Biochemist: How does a small helical binder grip a surface where greasy side chains lie among charged and polar ones? It has to cover the hydrophobic parts without stranding polar groups away from water. Our target is a translation initiation factor 3 N-terminal domain-containing protein from Wallemia.

Target sequence: MQRLISNLPKAGASYNTFRAISTTSVLHKAAGRLRDEDIVKAFDKISVVDSVTGKPQLGEDSRAVLRSIERSKYRLEVVSESGDIPLVKIIDKSEEYRKAKEKSNKEKEAKAAKSAKSKLEKEIQLTWMTSPHDLTHKLKKAHEVLSQKGKVSVVFANSSAHKRIPDVEKERIMNNVELQLGLGMNTNVARWKETEKTKRFWGFHLKGV

Starting minibinder: SRRRQLLAFQISIIRNLIRQARALLRSGSGLSPEARRRLRRKLRYFRRELRFLRREYRREMRRERRRRRR

Structural biologist: Every structure we discuss is a computed model, and every binding outcome is a prediction drawn from such models, not a measurement. The binder has 70 residues, so numbers above that belong to the target. Its first helix makes most of the contacts, running from target M129 past I173 and Q180 to M185. Its second helix adds L39 and F46.

Biochemist: The first step is N16Q. Does the binder attach better than before?

Structural biologist: No, it is predicted to attach far less well. Binder N16 rests against target Q180, and the longer glutamine keeps that contact and adds a hydrogen bond to it. The contacts don't explain the loss. The starting design remains the baseline, the best so far, on which each new mutation is made.

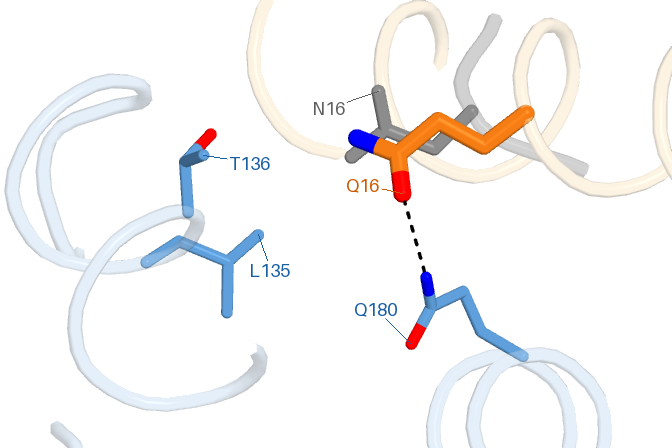
N16Q near target L135, T136 and Q180, with the old side chain gray, the new one orange and target residues blue. Only one of the repeated predictions is pictured each time, with dashes for its possible hydrogen bonds; the text follows the consensus of the predictions, so the two can differ.

Biochemist: Does N16H do anything to binding?

Structural biologist: Yes, it greatly weakens predicted binding, although histidine still lies against target Q180. Both replacements are larger than asparagine, so I suspect this position has little tolerance for extra size.

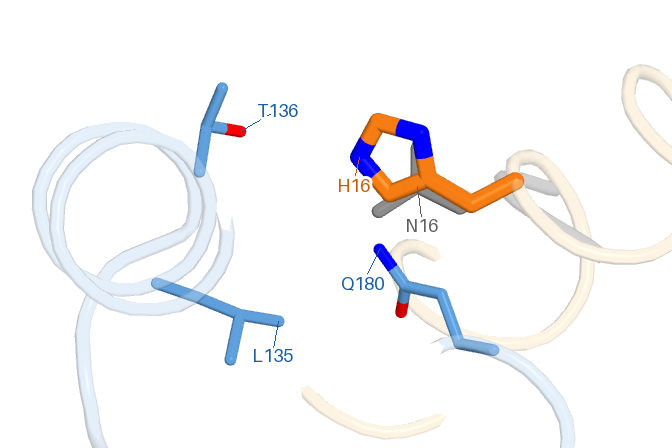
N16H beside target L135, T136 and Q180.

Biochemist: Would Q5M with L6H be preferred over the baseline?

Structural biologist: No, neither design is expected to bind better, so the baseline stays. Binder M5 touches target M129 as glutamine does. H6 keeps leucine's contacts with M129 and I165, and trades packing against W128 for hydrogen bonds to its backbone and to E169. Those bonds may only repay the cost of burying a polar ring.

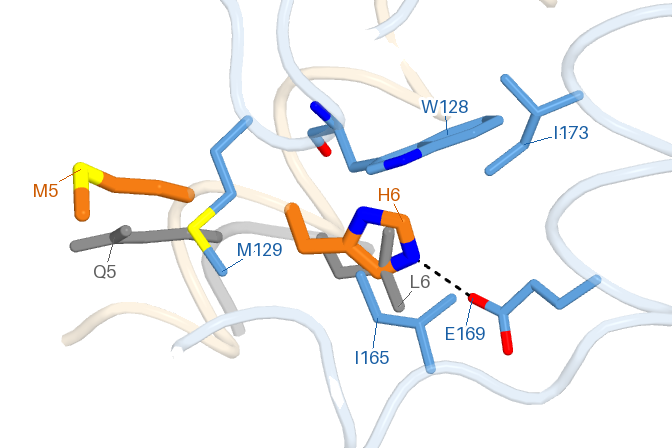
L6H and Q5M with target W128, M129, I165 and E169.

Biochemist: How does L6Y with I13M fare?

Structural biologist: Far worse, by prediction. In the baseline, binder L6 meets target W128, M129 and I165, while I13 meets N176 and V177. The variant cannot be placed reliably on the target, so there are no new contacts to interpret, and this step cannot separate the two mutations.

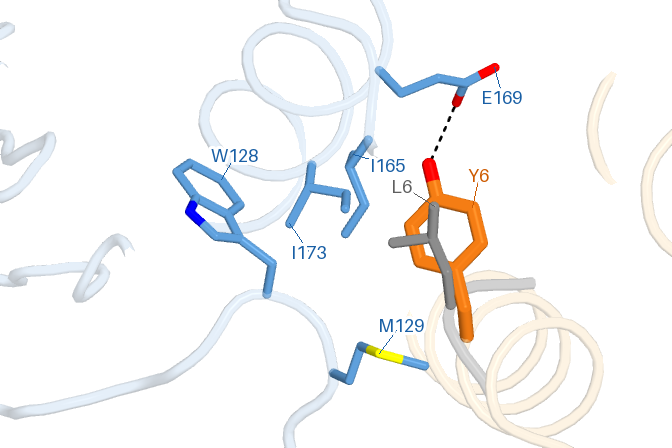
L6Y with target W128, M129, I165 and E169.

Biochemist: After L24V and E49R, does the binder attach better?

Structural biologist: No, the modelled attachment is poorer. Binder position 24 shifts from target M185 to N186, and L31 in the binder's loop loses N186. On the second helix, E49 only grazes target R172, whereas R49 presses against it, positive beside positive. Repulsion and the lost methionine contact could both contribute.

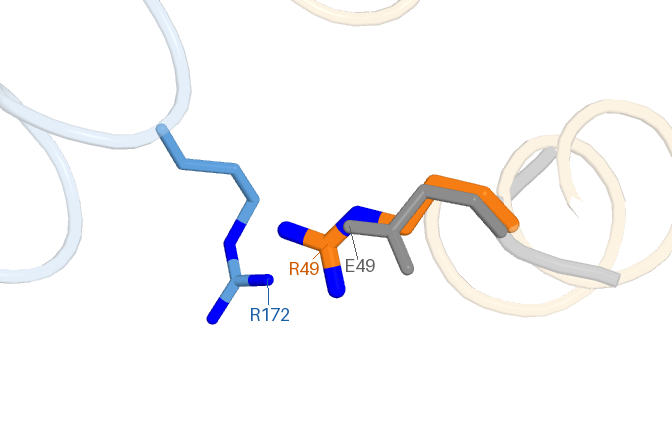
E49R beside target R172.

Biochemist: Does Q10E affect binding at all?

Structural biologist: Yes, it weakens it in the prediction. Binder E10 keeps glutamine's contact with target I173 and gains a salt bridge to R172, but it also sits close to the negative E169. That repulsion, perhaps with the cost of partly burying a charge, seems to outweigh the bridge.

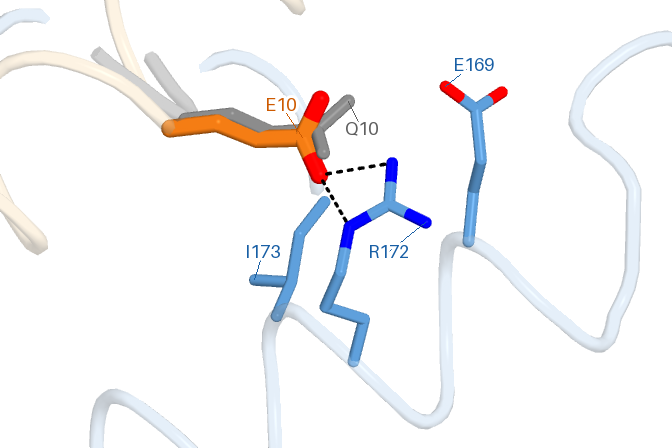
Q10E among target E169, R172 and I173.

Biochemist: Would L6Y alone be preferred?

Structural biologist: No, the baseline is predicted to bind far better. Tyrosine keeps target I165 but leaves W128 and M129 for I173 and E169, hydrogen bonding to the latter. Binder I13 picks up L135, but R3 loses its salt bridge to E169 and Q5 loses M129. The big ring appears to make its bond at its neighbours' expense.

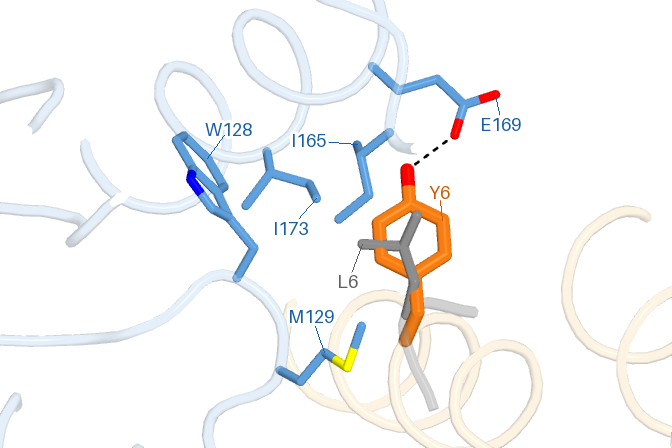
L6Y among target W128, M129, E169 and I173.

Biochemist: How does L31W with K42L compare?

Structural biologist: It fares worse in the models. Binder L31 touches target N186 and K42 brushes G184 and M185, but neither replacement holds a consistent contact, and L39 comes away from M185 too. Added hydrophobicity presumably earns nothing unless it lands on the target.

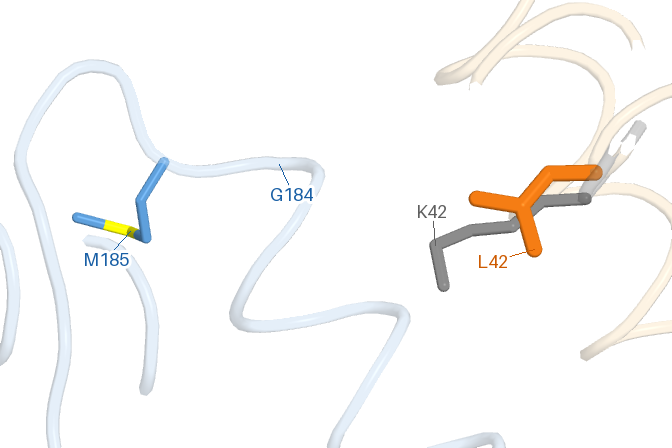
K42L near target G184 and M185.

Biochemist: Is attachment better after Q5Y and F46Q?

Structural biologist: No, it is computed to be far poorer. Binder Q5 ordinarily leans on target M129 and F46 on L179, but the variant has no dependable placement. Removing the hydrophobic partner of L179 is a plausible cause, though the tyrosine could also matter.

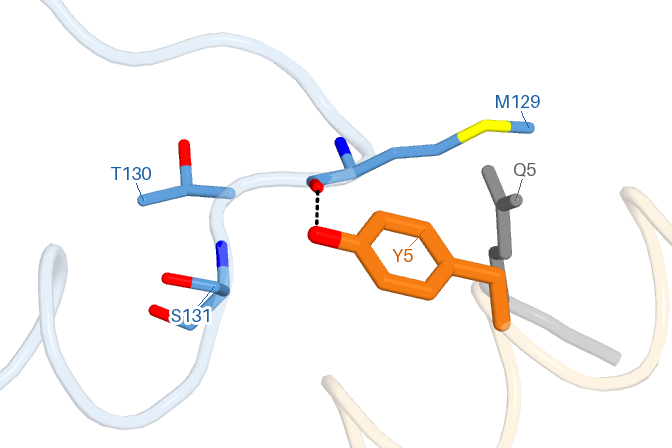
Q5Y beside target M129, T130 and S131.

Biochemist: Does F9V with L39W change binding?

Structural biologist: Not really, the prediction is neutral. Binder F9 fills a largely hydrophobic pocket formed by target W128, M129, T130, L135, F156 and I173, of which valine reaches only M129. W39 touches M185 as leucine does. Binder I13 gains L135, while Q5 loses M129 and L6 loses W128. Either the ring is dispensable here or the tryptophan compensates. Neither mutation is kept.

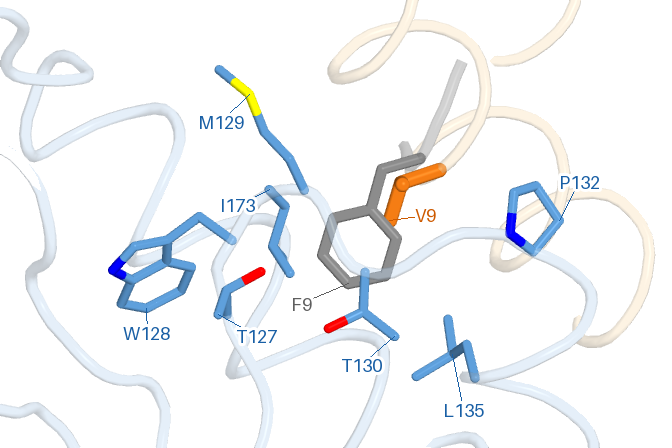
F9V with target W128, M129, L135 and I173.

Biochemist: Would Q20F with L39Q be the better choice?

Structural biologist: No, the baseline is expected to bind far better. Binder Q20 lies against target Q180 and hydrogen bonds to its backbone, while L39 covers M185. Phenylalanine cannot make that bond, and glutamine is a less natural partner for methionine. Either might matter, but the variant's position is too uncertain to tell.

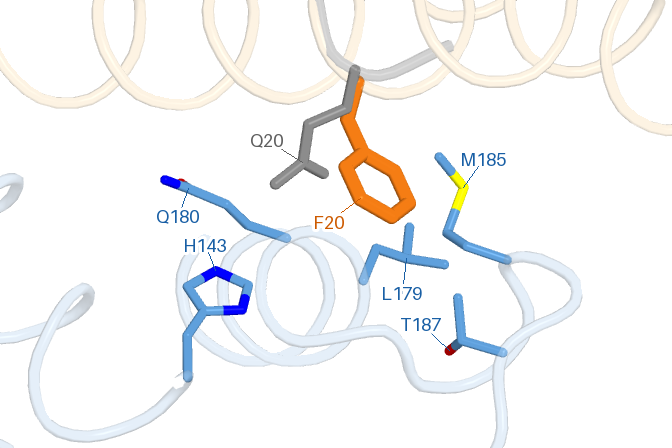
Q20F, with the variant laid onto the earlier design's pose, near target H143, L179, Q180 and M185.

Biochemist: How does F9L fare?

Structural biologist: It fares better in the prediction and becomes the baseline. Of the ring's pocket contacts, leucine keeps only target L135. Binder L6 gains I173 and I13 gains L135, while Q5 loses M129 and L6 loses W128. The smaller side chain may let its neighbours settle differently against the hydrophobic surface. More contacts at one residue need not mean a better interface.

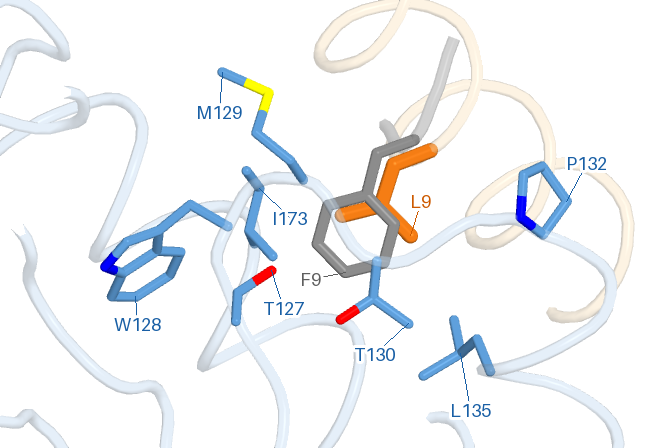
F9L with target W128, M129, L135 and I173.

Biochemist: From there, do L6F and I13V improve attachment?

Structural biologist: No, predicted attachment is weaker. Binder F6 adds target W128 and E169 to leucine's contacts, V13 exchanges L135 for I173, and L9 also gains I173. However, Q10 loses a hydrogen bond it makes to E169 in the baseline. As with tyrosine, a large ring at 6 may disturb pairing around E169, though valine could share the blame.

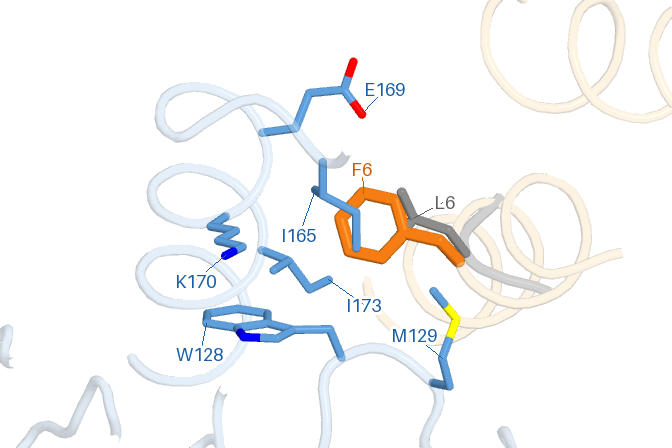
L6F among target W128, M129, I165, E169 and I173.

Biochemist: Does I13V with F46L have any effect?

Structural biologist: Yes, it sharply weakens modelled binding. Binder V13 keeps target N176 and V177 but loses L135, and L46 fails to hold L179. Although L9 gains W128 and I173, Q10 loses its bond to E169 and Q20 lets go of Q180 altogether. Trimming both side chains seems to unsettle contacts well along the helix.

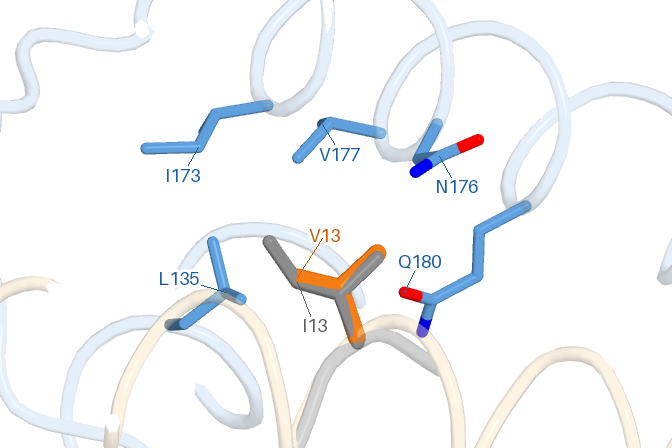
I13V near target L135, N176, V177 and Q180.

Biochemist: Would L9F with F46A be preferred?

Structural biologist: No, the baseline binds far better by prediction. Binder F9 refills its pocket, but A46 cannot reach target L179. L17 loses N176 and Q20 stops packing against Q180, while I14 and Y45 take up N176 and L6 meets E169. Every variant lacking F46 does badly, which suggests it braces the interface, though it never changes alone.

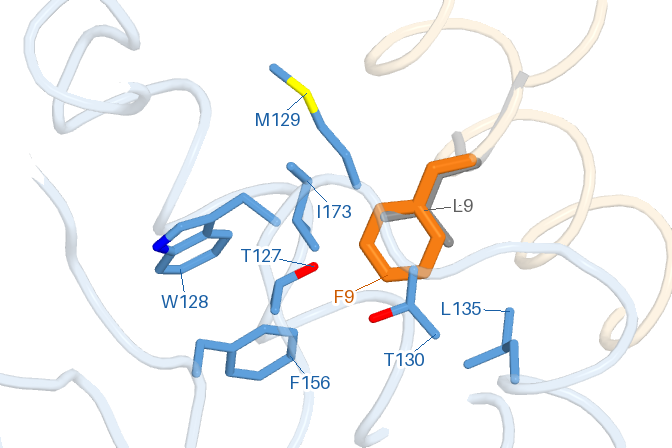
L9F with target W128, M129, L135, F156 and I173.

Biochemist: How do I13Q and Q20H fare together?

Structural biologist: Far worse, in the models. Binder Q13 hydrogen bonds to target N176 but gives up L135 and V177, and H20 leaves Q180 and merely skims M185. L9 slides from L135 to P132 and R2 loses M129 and A161, while K42 and F46 gain G184 and M185 respectively. The new bond is probably poor payment for the lost packing and backbone bond.

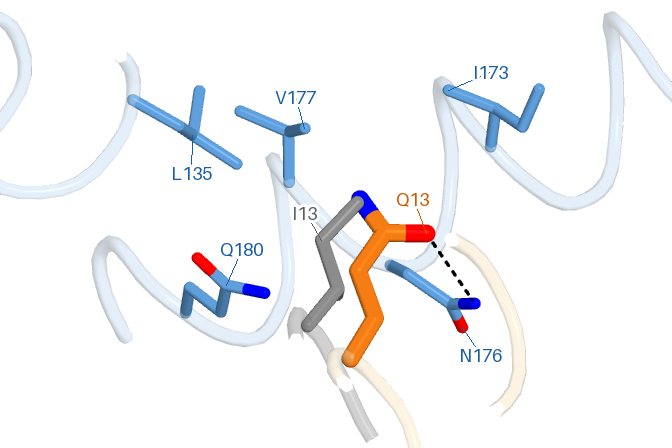
I13Q near target L135, N176, V177 and Q180.

Biochemist: After S12H and L17I, does the binder attach better?

Structural biologist: Yes, it is predicted to attach better, and both mutations join F9L in the baseline. Binder S12 simply touches target P132. Histidine keeps that contact and hydrogen bonds to the P132 backbone and to T136. I17 retains leucine's partners, N176, L179 and Q180. Elsewhere L24 gains T187, K42 gains M185 and R2 loses A161. The new bonds are a tempting explanation, but isoleucine's shape may also help.

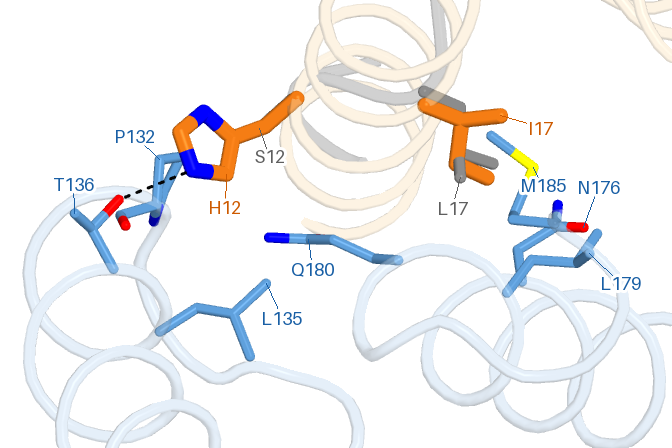
L17I and S12H with target P132, T136, N176, L179 and Q180.

Biochemist: Does L6V with L9F do anything to binding?

Structural biologist: Yes, it strengthens predicted binding, and both are kept. Binder V6 holds target M129 and I165 but releases I173, while F9 extends from L135 through the whole pocket, now including V177. R2 gains A161, Q5 gains M129 and I13 gains Q180. H12 loses its backbone bond, L31 loses N186 and K42 loses M185. Since leucine beats phenylalanine at 9 beside L6, the smaller valine may make room for the ring, although H12 and I17 also change the setting.

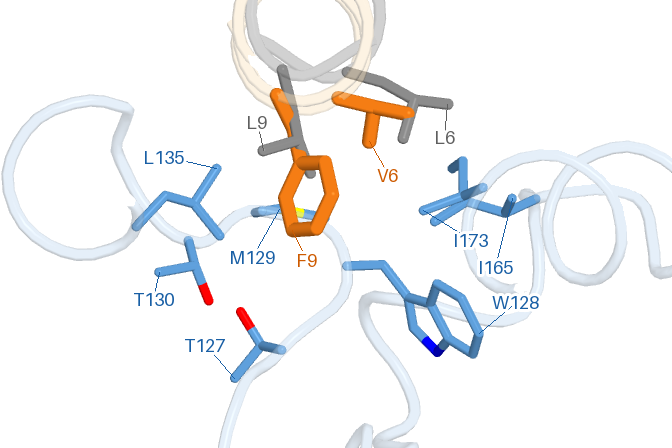
L9F and L6V with target W128, M129, L135, I165 and I173.

Biochemist: Which design comes out best overall?

Structural biologist: The one carrying L6V, S12H and L17I, with position 9 back at phenylalanine. It is predicted to bind far better than the start, and its interface is modelled with confidence.

Final sequence: SRRRQVLAFQIHIIRNIIRQARALLRSGSGLSPEARRRLRRKLRYFRRELRFLRREYRREMRRERRRRRR

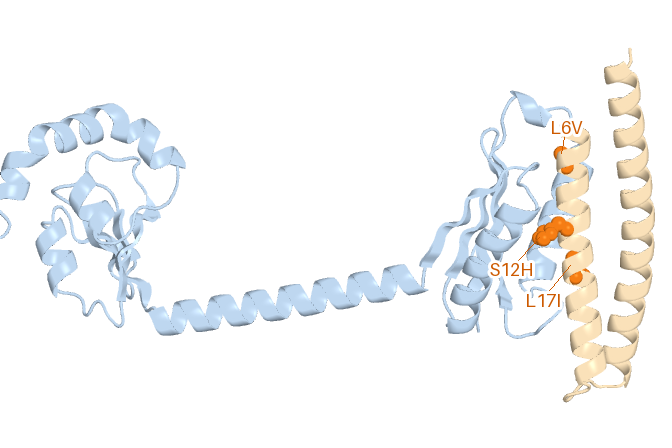
The whole final complex, with the target pale blue, the binder pale orange and the side chains that differ from the start as orange spheres.

Biochemist: So what does this target want from a binder?

Structural biologist: The predictions favor a hydrophobic stripe along the first helix, with side chains sized to suit one another. That means a compact V6 on target M129 and I165, F9 in the pocket by W128 and L135, and isoleucines at 13 and 17 along the stretch from N176 to Q180. Binder F46 covers L179, and L24 and L39 cover M185.

Around that stripe they favor well-placed polar groups: binder R3 and Q10 pairing with target E169, H12 bonding to T136, a small N16 beside Q180, and Q20 reaching the Q180 backbone. They disfavor tyrosine at 6, larger residues at 16 and a negative charge at 10. Less certainly, because the evidence comes from paired mutations, they argue against phenylalanine at 6, a smaller or polar residue at 13, replacing Q20 or F46, and putting a positive charge beside target R172.